# A minibinder for a YbhB/YbcL family protein

The binder covered a surface made mostly of loops, with exposed backbone, a proline and arginine side chains, on a Raf kinase inhibitor-like YbhB/YbcL family protein from Actinomadura viridis.

Target sequence: MYEIEVRSRAFSDHTMIPAEYAHASGDLSPPLEWSRLPEDAVEIALVCVDPDAPRGTFVHWLLAGIPPDTTALEPGETPAGAVAGRNDYGTPGYGGPHPPPGDEPHRYFFRMYGLSEPSGLARGFSIEDFRLAEERKVMATGTLVGTYAR

Starting design, a 94-residue minibinder: NKKKELERVKKVKKLFPKLKAIDEKKLLKMFEKLLKKAKKGVPDAELRKIFIDFVKKELKKKGVNNITKNQLNNAFEQMMIEVEEQIKEEKKEQ

All structures and outcomes here were computed, and none was measured in an experiment. Each variant made one swap in the current lead, the best design up to that point, and was compared with it.

## Helix 5 and the target loops

E77D ranked higher than the starting design and became the current lead. In binder helix 5, Glu77 had rested against target Ala84 and Pro92 and formed a salt bridge with target Arg123. The shorter Asp77 gave up Ala84, kept Pro92 and the bridge, and also packed against Arg123, suggesting a snugger fit for the same charge.

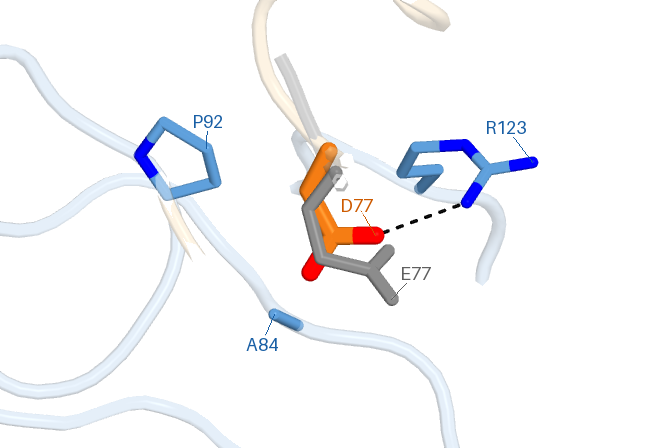
E77D beside target Ala84, Pro92 and Arg123, with the old side chain gray, the new one orange and target residues blue. Dashes in these pictures mark polar contacts in a single prediction; the text follows the consensus of the predictions, so the two can differ.

N70S was predicted to boost binding greatly and joined Asp77 in the current lead. Near the start of helix 5, Asn70 had hydrogen-bonded to target Ser29 and the Gly76 backbone. Ser70 kept the Ser29 bonds and contact with target Leu28 and bonded to the target Asp27 backbone, while binder Asn73 took up the Gly76 backbone. A small hydroxyl group may fit this loop better than an amide.

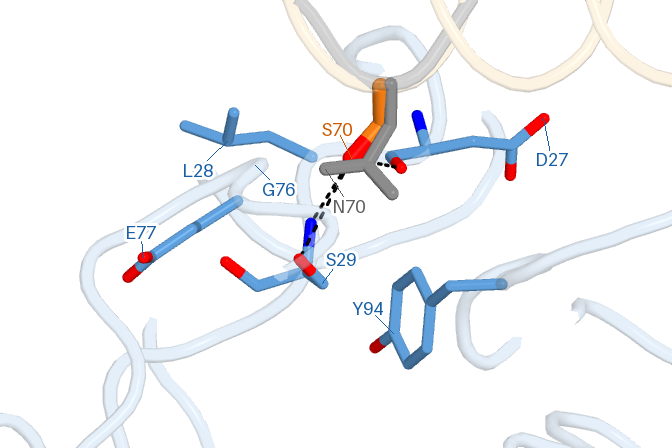
N70S with target Asp27, Leu28, Ser29 and Gly76.

Q71E ranked about level with the current lead and was not kept. Both side chains lay against target Gly26 from helix 5, so this contact seemed indifferent to the added charge.

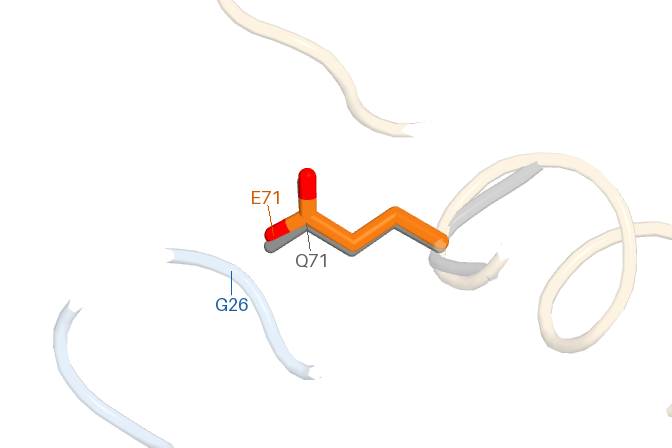
Q71E next to target Gly26.

## Around target Arg123

The predicted effect of R48K was neutral, and the current lead stood. Arg48, in binder helix 4, had held a positive charge near target Arg123, whereas Lys48 only grazed target Thr78. Binder Thr68 also lost contact with target Leu28, which may have offset any relief from repulsion.

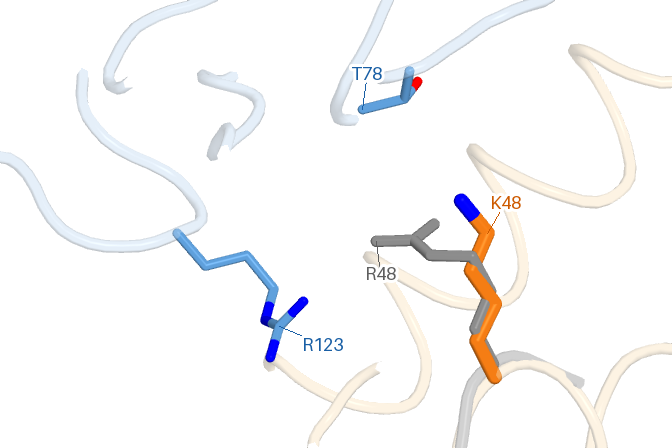
R48K with target Thr78 and Arg123.

F76Y was expected to make little difference and was left out. Either ring at this helix 5 position only brushed target Arg123, and the added hydroxyl found no partner on the target.

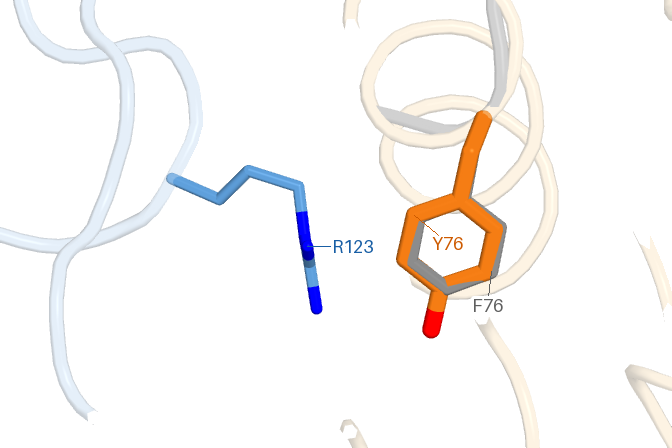
F76Y near target Arg123.

D77H ranked far lower than the current lead. Histidine lay against target Thr78, Ala84 and Pro92 but made no salt bridge with Arg123, and binder Ile81 lost touch with target Gly124. The new packing apparently could not replace the charge pair.

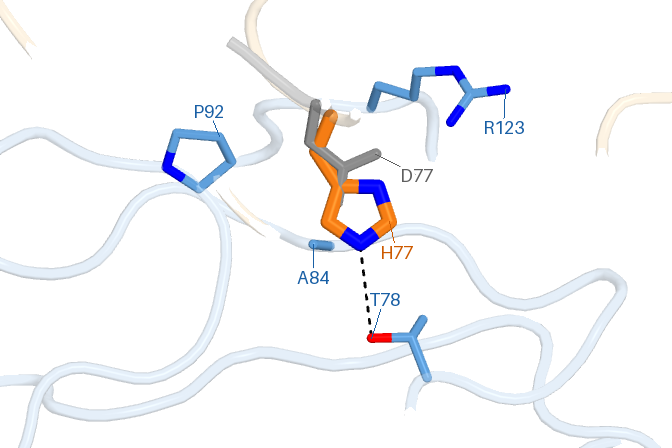
D77H among target Thr78, Ala84, Pro92 and Arg123.

M80E was expected to hurt badly. Met80 in helix 5 had leaned on target Arg123. Glutamate did too, but formed no salt bridge, and the contact between binder Ile81 and target Gly124 disappeared. This spot may suit a nonpolar side chain, since a carboxylate is costly to shield from water unless it pairs well.

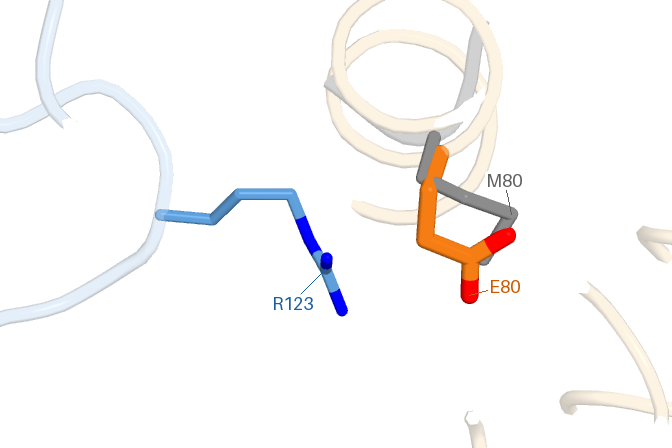
M80E beside target Arg123.

## The binder loop before helix 5

V64L left the ranking essentially unchanged and was not carried forward. Neither valine nor leucine made lasting contact with the target from this loop.

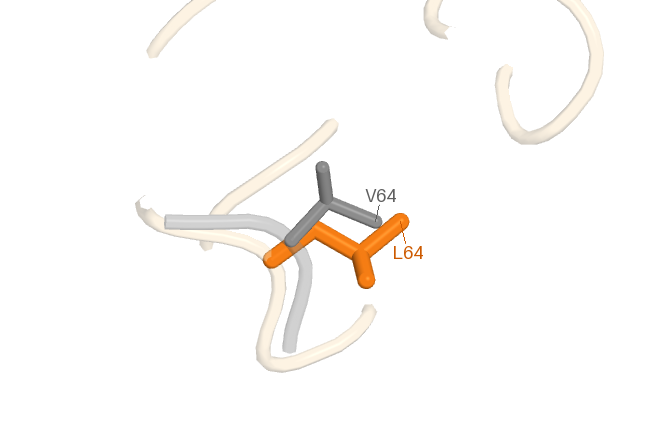
V64L, with no target residue near enough to be drawn.

## Helix 5 near target Pro92 and Arg123

For D77T, the predicted effect was strongly negative. Threonine still touched target Pro92 and Arg123 but lacked the salt bridge, and a new hydrogen bond from binder Gln71 to the target Gly26 backbone did not compensate. Because the packing partners were unchanged, the missing charge was the likeliest cause.

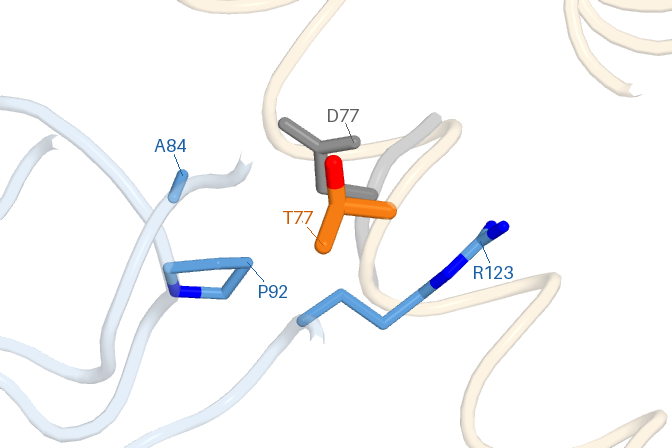
D77T with target Ala84, Pro92 and Arg123.

E84W was predicted to diminish binding sharply. Binder Glu84, farther along helix 5, had formed its own salt bridge with target Arg123, which a bulky, neutral tryptophan cannot do. The variant could not be placed reliably on the target, so its contacts remained unknown.

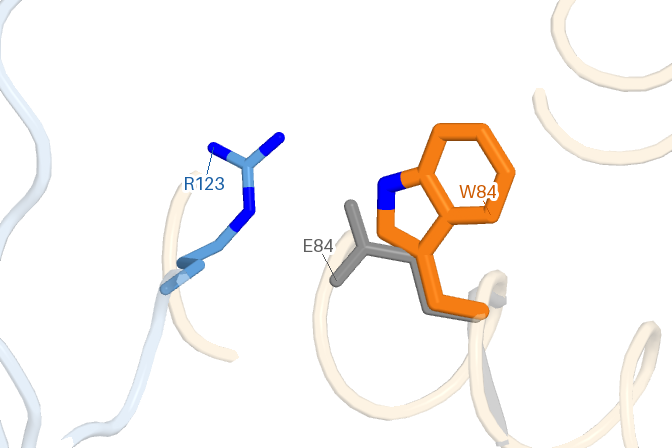
E84W laid onto the current lead's pose, near target Arg123.

F76Q ranked far lower, and its modelled placement was uncertain. Binder Phe76 had scarcely reached target Arg123, so direct contacts did not explain the drop. Since tyrosine was tolerated, an aromatic ring here may support the binder's own fold.

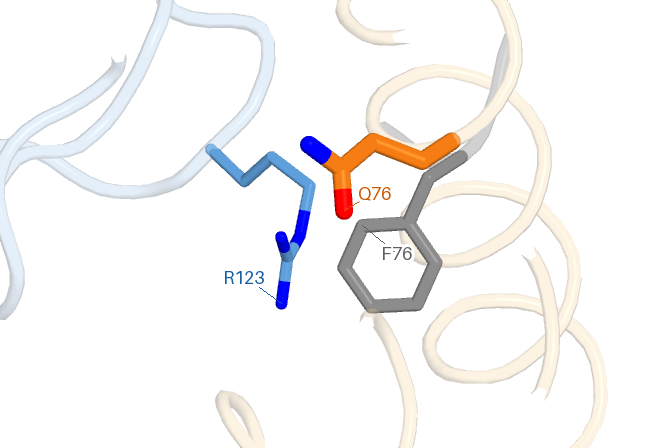
F76Q overlaid on the current lead's pose, with target Arg123.

## Along the contact face of helix 5

Q71G had no appreciable predicted effect, and the current lead kept its glutamine. Contact with target Gly26 dwindled to a light touch. Together with Q71E, this suggested that the side chain contributed little.

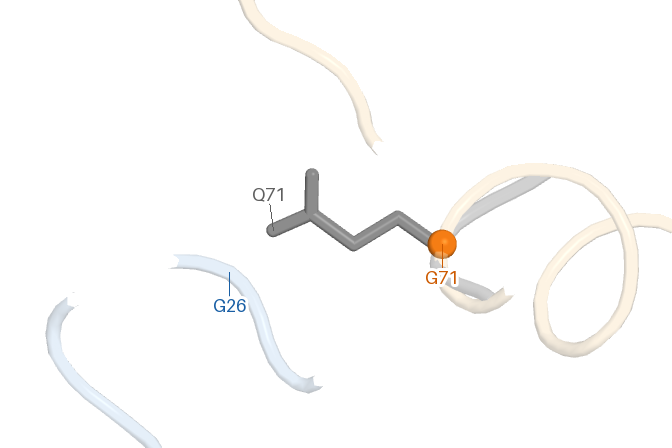
Q71G next to target Gly26.

I81S was expected to hurt a great deal. Binder Ile81 had nestled against target Pro92, Arg123 and Gly124, whereas serine only skimmed target Arg86 and Arg123. Binder Asn73 gained contact with target Thr78, but the loss of nonpolar bulk probably mattered more.

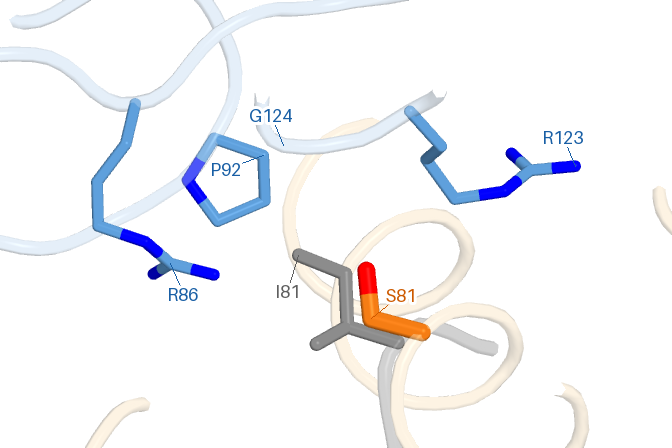
I81S among target Arg86, Pro92, Arg123 and Gly124.

With S70D, the design ranked far lower. Aspartate still hydrogen-bonded to target Ser29 and pressed against target Asp27, Leu28 and Gly76, but lost serine's bond to the Asp27 backbone. Its negative charge near Asp27 may have been unfavorable, and, like the original asparagine, it may have been too large.

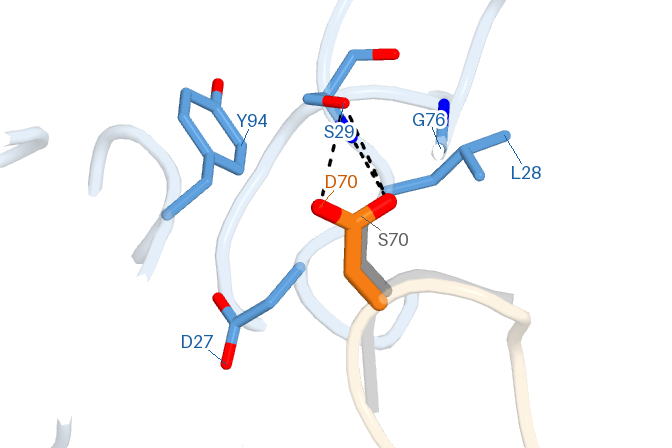
S70D with target Asp27, Leu28, Ser29 and Gly76.

D77W had a large negative predicted effect. Tryptophan covered target Thr78, Ala84 and Pro92 but gave up the salt bridge to Arg123. As with histidine and threonine, binder Arg48 no longer sat near that arginine, yet losing the acid appeared to outweigh any benefit.

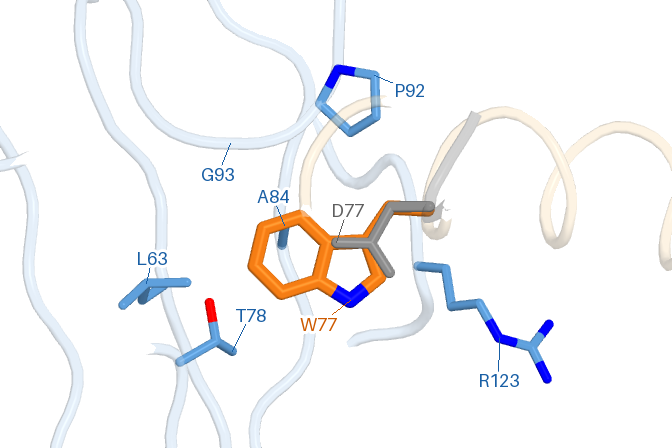
D77W among target Thr78, Ala84, Pro92 and Arg123.

## The whole interface

The best design carried E77D and N70S. It ranked far higher than the start, and its interface was predicted with confidence.

Final sequence: NKKKELERVKKVKKLFPKLKAIDEKKLLKMFEKLLKKAKKGVPDAELRKIFIDFVKKELKKKGVNNITKSQLNNAFDQMMIEVEEQIKEEKKEQ

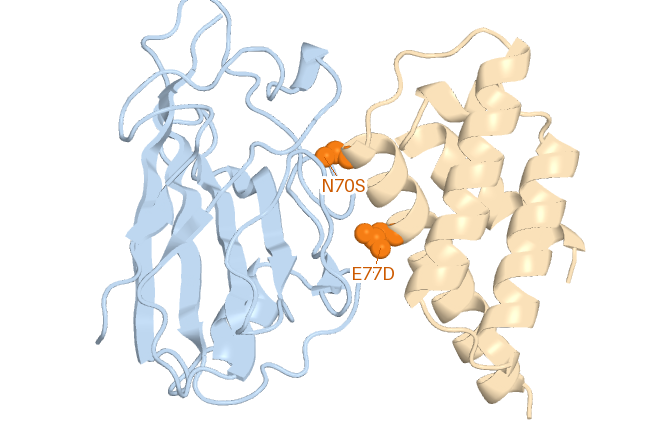
The final complex, with the target pale blue, the binder pale orange and the E77D and N70S side chains as orange spheres.

The predictions favored a helix that surrounded target Arg123 with both charge and nonpolar packing. That meant acids at binder positions 77 and 84, preferably aspartate at 77, with Met80 against the arginine and Ile81 reaching across to target Pro92 and Gly124. At binder position 70 they favored a small, neutral serine bonded to the target's Asp27 to Ser29 loop. Binder Asp44 added a salt bridge, and binder Thr68, Asn73, Asn74 and Gln78 added hydrogen bonds, though no swap tested these.

Binder positions 48, 64 and 71 tolerated the swaps tried, and 76 accepted another aromatic ring. The predictions argued against removing the acid at 77, putting tryptophan at 84, adding an acid at 70 or 80, shrinking 81 to a small polar residue, or losing the ring at 76.